Mutational analysis of a minibinder against a Rhodovibrio ferritin/DPS domain-containing protein

The target was a ferritin/DPS domain-containing protein from Rhodovibrio, or possibly one domain of it.

Target sequence: MTVITQLDTASGLDTAGNEDPGAQVAQALSRVAGEAAVVRLKIQALRWQYAGLQRRALEDLLIEREGELSRLLNTAAVRLRTLGYTVPIGLTGDRANSSISLEAVDGDHDAQVRSLCDDIGHLIASCRTTHAIAQTIDARTADRLAEQIRTLEKSVWMLSAQASHD

Starting binder sequence: LYENKADLDEARKIFALINKLPGLSEFFEDSKDYQRFMDLAYDVKVGLSRGEDFEEKLKEVLDEYRKVKKKVEKKEKEEQ

Nothing was measured in the laboratory; every structure and every effect described here was computed by prediction.

1. The first step introduced p.Met38Val into helix 2 of the binder and was predicted to weaken binding greatly. Met38 had rested against the target's Trp157 and Met158, whereas the valine variant could not be placed reliably on the target. Valine is shorter than methionine and branches next to the backbone, so it probably could not reach these hydrophobic side chains. The starting design remained the baseline.

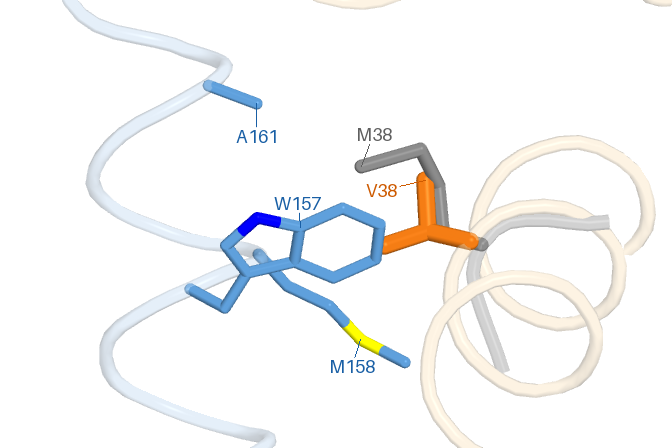
The p.Met38Val variant laid onto the earlier design's pose, with the old side chain in gray, the new one in orange and target Trp157, Met158 and Ala161 in blue. Throughout, dashed lines are the polar contacts of just the one model drawn; some don't hold up in repeat predictions, and the text doesn't count them.

2. Together, p.Lys20Asn in helix 1 and p.Arg50Tyr in helix 2 were predicted to be tolerated, leaving binding about the same. Binder position 20 made no persistent contact with the target as either residue. Arg50 had lain near the target's Arg150, and tyrosine removed this pairing of positive charges without forming a steady contact of its own. The repulsion may have cost little, although the two mutations were not examined separately. Neither was kept.

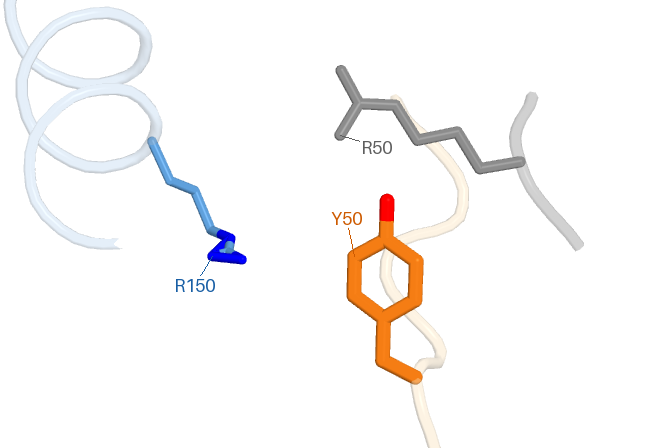
The p.Arg50Tyr site near target Arg150, with the old binder laid onto the new pose.

3. The mutation p.Pro22Phe, in the loop following binder helix 1, was predicted to be severely damaging. Pro22 had touched the target's Ser164, but with phenylalanine the arrangement of the complex became uncertain. The exchange both freed a constrained backbone and added a bulky ring, and either might have upset the fit of the loop. Proline was retained.

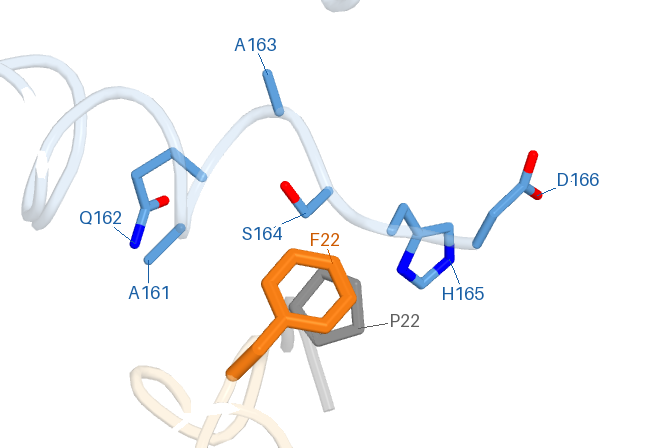
The p.Pro22Phe site with target residues Ala161 to Asp166, including Ser164.

4. In helix 2, p.Tyr42Phe was predicted to strengthen binding. Tyr42 had lain against the target's Glu153, Lys154 and Trp157; phenylalanine preserved these contacts and also reached Arg150. Binder Asp43 gained a salt bridge to that same arginine, while binder Arg50 came near the like-charged target Arg128. The ring seemed to be the useful part of the residue, and removing its hydroxyl may have let it settle more comfortably against the aliphatic stems of the charged side chains. This variant became the baseline.

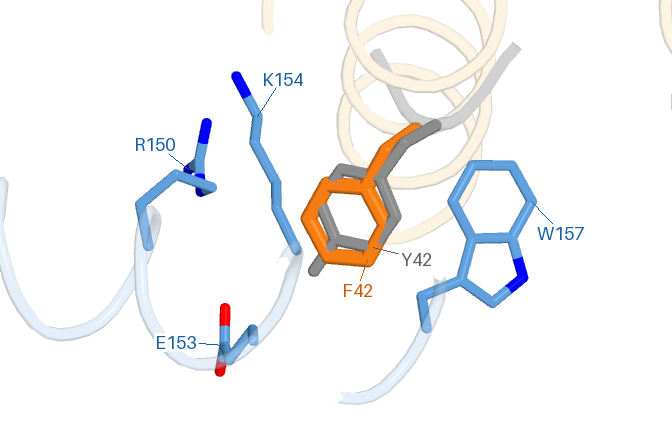
The p.Tyr42Phe site with target Arg150, Glu153, Lys154 and Trp157.

5. With p.Asn19Met in helix 1, the design was predicted to bind far worse. Asn19 had no lasting contact with the target, and methionine added one with Trp157. However, binder Phe42 lost its contact with target Arg150, and binder Arg50 lost both a salt bridge to target Glu153 and its proximity to target Arg128. The longer side chain may have shifted the binder, gaining a local contact at the expense of others. The baseline was unchanged.

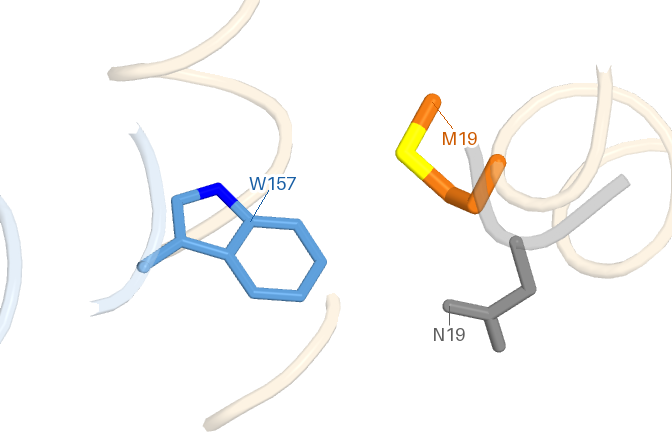
The p.Asn19Met site with target Trp157.

6. A large predicted loss followed p.Phe42Leu in helix 2. Phenylalanine had spanned the target's Arg150, Glu153, Lys154 and Trp157, but no dependable binding mode emerged with leucine. Since tyrosine and phenylalanine had both supported the interface, hydrophobicity alone appeared insufficient, and the broad, flat face of an aromatic ring was probably needed. Phe42 stayed in the baseline.

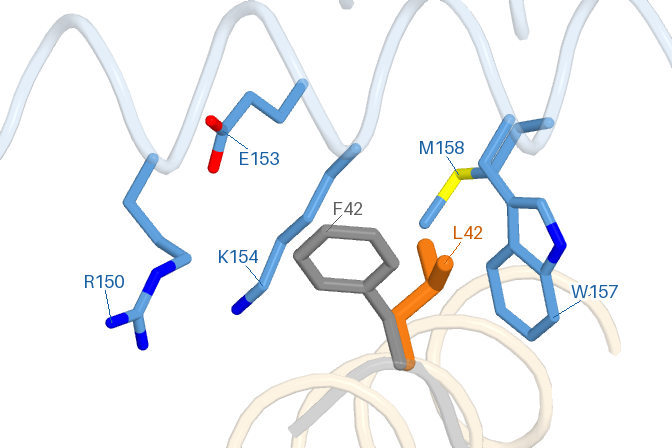
The p.Phe42Leu variant laid onto the earlier design's pose, with target Arg150, Glu153, Lys154, Trp157 and Met158.

7. The next step, p.Ile18Tyr in helix 1, was expected to hurt binding badly. Ile18 had met the target's Trp157, which binder Met38, Ala41, Phe42 and Lys45 also touched. The tyrosine variant had no well-defined position on the target. A larger, more polar side chain may not have fitted into this crowded cluster, and the mutation was discarded.

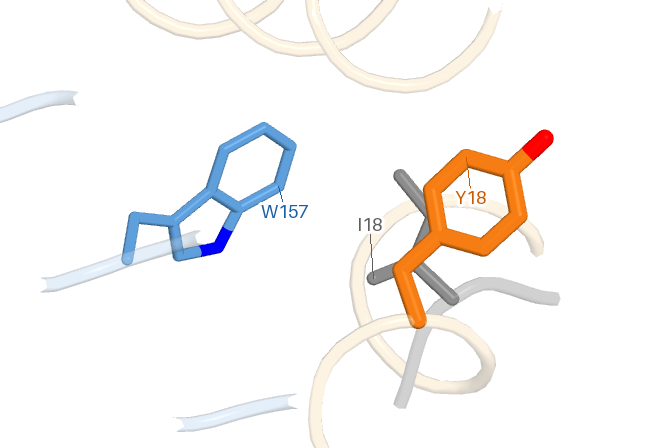
The p.Ile18Tyr site with target Trp157.

8. The combination of p.Met38Arg and p.Ala41Thr, both in helix 2, was predicted to weaken binding substantially. Arg38 replaced methionine's packing against target Trp157 with hydrogen bonding to that residue, including its backbone, and lay against target Met158 and Ala161. Thr41 touched Trp157 as alanine had. Binder Gln35 and Asp39 gained contact with Met158, but binder Ser31 lost its packing and hydrogen bond with target Asp60, and binder Tyr34 lost its hydrogen bond to target Gln162. A charge in this hydrophobic patch may have displaced the helix, although the threonine could also have contributed. Neither mutation was carried forward.

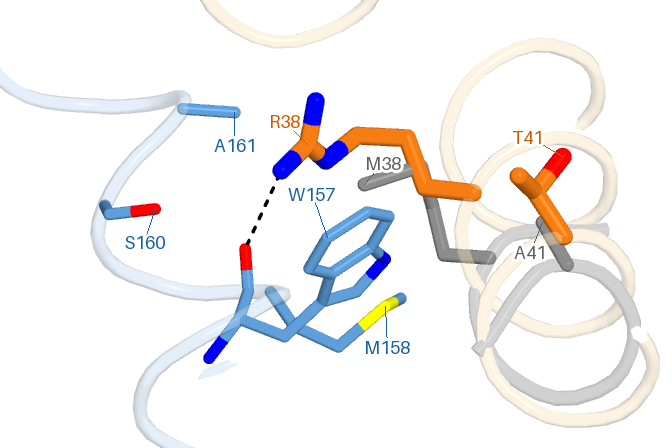
The p.Met38Arg and p.Ala41Thr sites with target Trp157, Met158, Ser160 and Ala161.

9. Nearer the start of helix 2, p.Ser31Ala was predicted to be highly damaging. Alanine still touched the target's Asp60 but lacked the hydroxyl through which serine had hydrogen-bonded to it. Binder Tyr34 gained contact with target Ala57, while Phe42 and Arg50 lost the same interactions as in step 5. The hydrogen bond may therefore have helped to position the whole helix. Serine was retained.

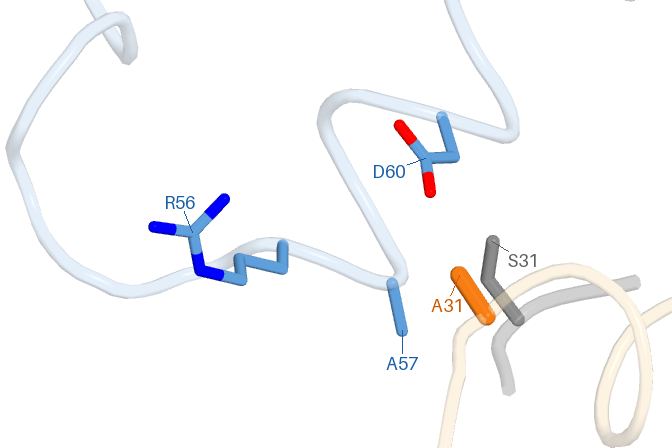
The p.Ser31Ala site with target Arg56, Ala57 and Asp60.

10. The conservative mutation p.Val46Ile, late in helix 2, was expected to hurt binding. Valine and isoleucine both leaned on the target's Arg150, so the contacts did not explain the difference. The baseline kept valine.

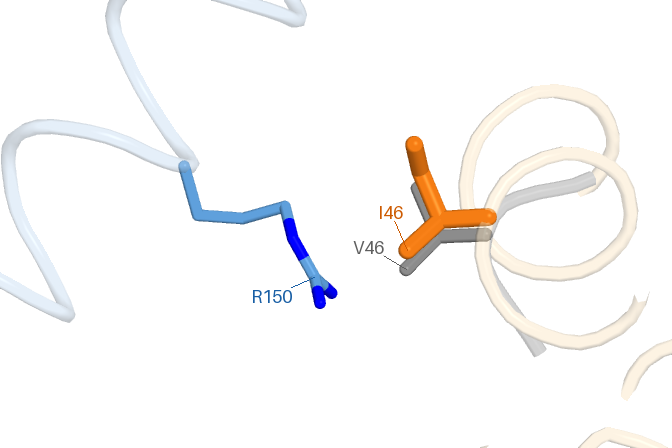
The p.Val46Ile site with target Arg150.

11. Introducing p.Leu21His in the loop after helix 1 together with p.Gln35Ile in helix 2 gave a predicted gain. Neither residue at position 21 engaged the target consistently. Gln35 had touched target Leu61, whereas Ile35 also reached Asp60 and Met158. Binder Ser31 kept its hydrogen bond to Asp60 but exchanged its packing there for target Arg56 and Ala57; binder Tyr34 also met Ala57, and binder Arg50 moved away from target Arg128. A nonpolar side chain plausibly suited Leu61 and Met158 better than an amide, but the gain could not be assigned to either mutation alone. Both entered the baseline.

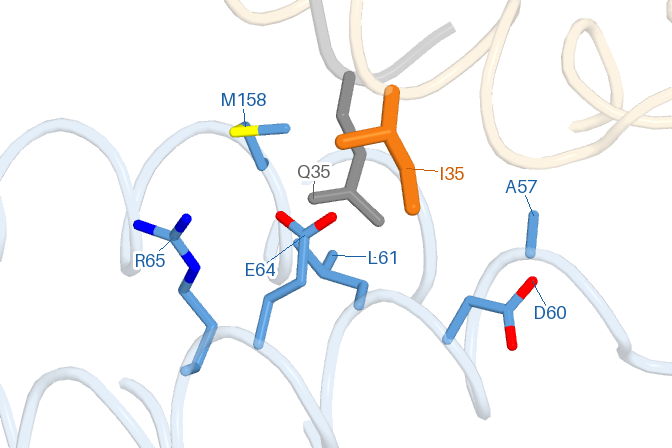
The p.Gln35Ile site with target Ala57, Asp60, Leu61, Glu64, Arg65 and Met158.

12. On this baseline, p.Asn19Met in helix 1 was again introduced and was predicted to weaken binding, though less severely than in step 5. Where asparagine had no steady partner, methionine lay against the target's Trp157, Ser160 and Ala161 and formed a backbone hydrogen bond with Ser164. These contacts offered no explanation for the loss. In both backgrounds, touching more of the target at this position had failed to improve the prediction, and Asn19 was kept.

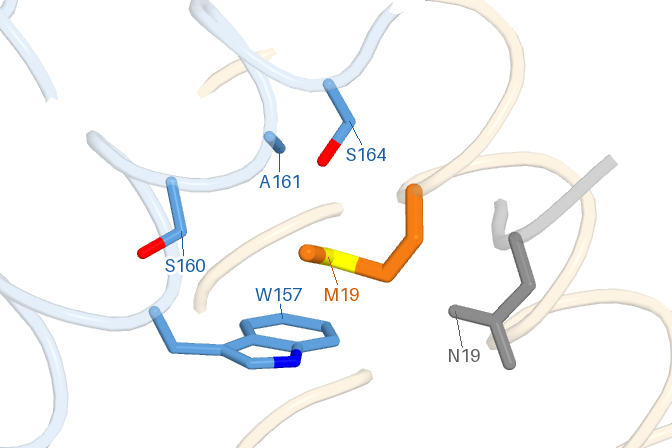
The p.Asn19Met site with target Trp157, Ser160, Ala161 and Ser164.

13. The design carrying p.Glu52Asp, in the loop after helix 2, was predicted to bind worse. Glu52 had formed a salt bridge with the target's Arg150, but aspartate made no sustained contact. It has the same charge on a side chain shorter by a methylene group, which suggested that reach mattered here. Glutamate remained in the baseline.

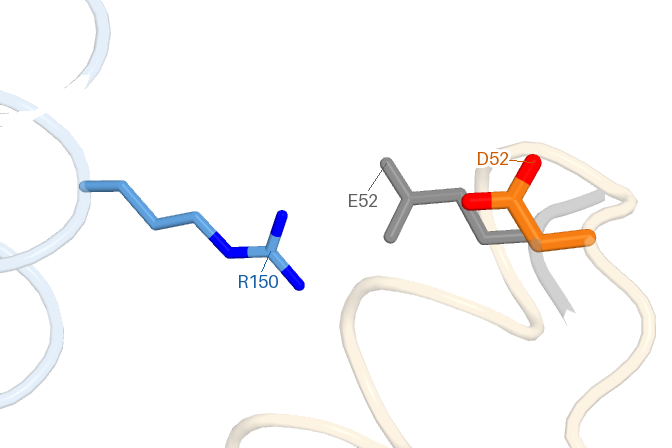
The p.Glu52Asp site with target Arg150.

14. In the loop between helices 1 and 2, p.Ser25Gly was predicted to be advantageous. Serine had only grazed the target's Ala57 and Gln162, and glycine merely brushed Ala57. The larger changes lay nearby: binder Pro22 gained contact with target Gln162 and Ala163, and binder Glu26 with target Arg55. Meanwhile, binder Ser31 and Ile35 lost contact with target Arg56 and Met158, respectively, and binder Asp43 lost its salt bridge to target Lys154. The small size and backbone freedom of glycine may have allowed the loop to lie closer to the target. This variant became the baseline.

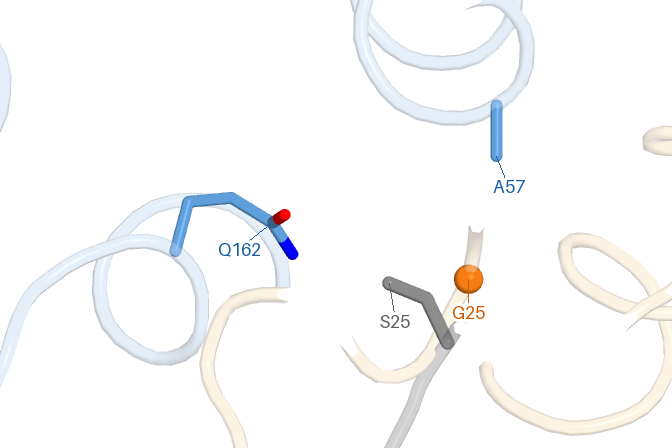
The p.Ser25Gly site with target Ala57 and Gln162.

15. The mutation p.Ser31Leu in helix 2 produced a large predicted loss. Serine had sat against the target's Ala57 and Asp60 while hydrogen-bonding to the latter, and the leucine variant could not be positioned with any certainty. Because the smaller alanine had also fared poorly, the missing hydroxyl was the likeliest common cause, perhaps compounded here by crowding. The baseline was unchanged.

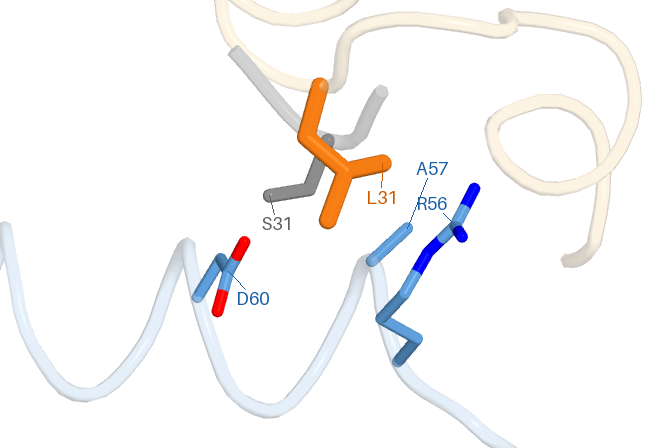
The p.Ser31Leu site with target Arg56, Ala57 and Asp60.

The best design was that of step 14, which carried p.Leu21His, p.Ser25Gly, p.Gln35Ile and p.Tyr42Phe. It was predicted to bind far better than the starting design, and its interface was modelled with confidence.

Final binder sequence: LYENKADLDEARKIFALINKHPGLGEFFEDSKDYIRFMDLAFDVKVGLSRGEDFEEKLKEVLDEYRKVKKKVEKKEKEEQ

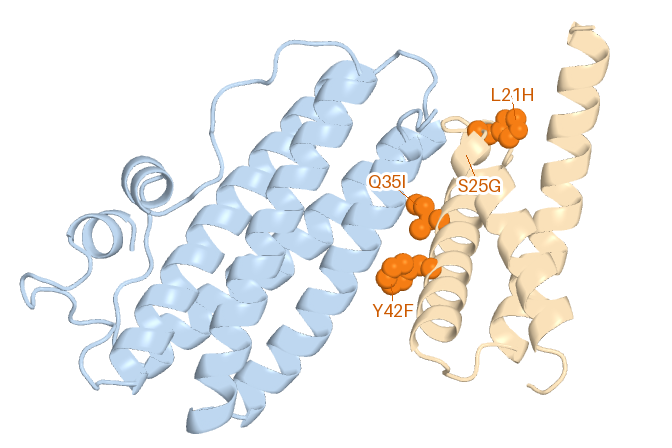
The whole final complex, with the target in pale blue, the binder in pale orange and the side chains that differ from the start as orange spheres.

The predictions favored a binder that enclosed the target's Trp157 and neighboring Met158 with closely fitting, largely nonpolar groups. These came from a compact aliphatic residue at binder position 18, a long, flexible methionine at 38 and an aromatic ring at 42, with phenylalanine preferred to tyrosine. Binder Ala41 and Lys45 completed the cluster. Around it, the favored design placed binder Asp39 and Asp43 opposite target Lys154 and Arg150.

Across target residues Arg55 to Glu64, the predictions favored a small hydrogen-bonding side chain at binder position 31 for Asp60. Isoleucine at 35 beside Leu61 was also favored, though examined only alongside His21. In the binder's loop, proline at 22 and glycine at 25 were preferred, with Glu26 forming a salt bridge to target Arg55 and hydrogen bonds to the backbone of target Arg56, Ala57 and Leu58. Binder Tyr34 added a hydrogen bond to target Gln162.

The predictions disfavored larger side chains at binder positions 18, 19, 22 and 46, shorter ones at 38 and 52, and probably a positive charge at 38. The changes most clearly to be avoided included removing the hydroxyl at 31 or the aromatic ring at 42.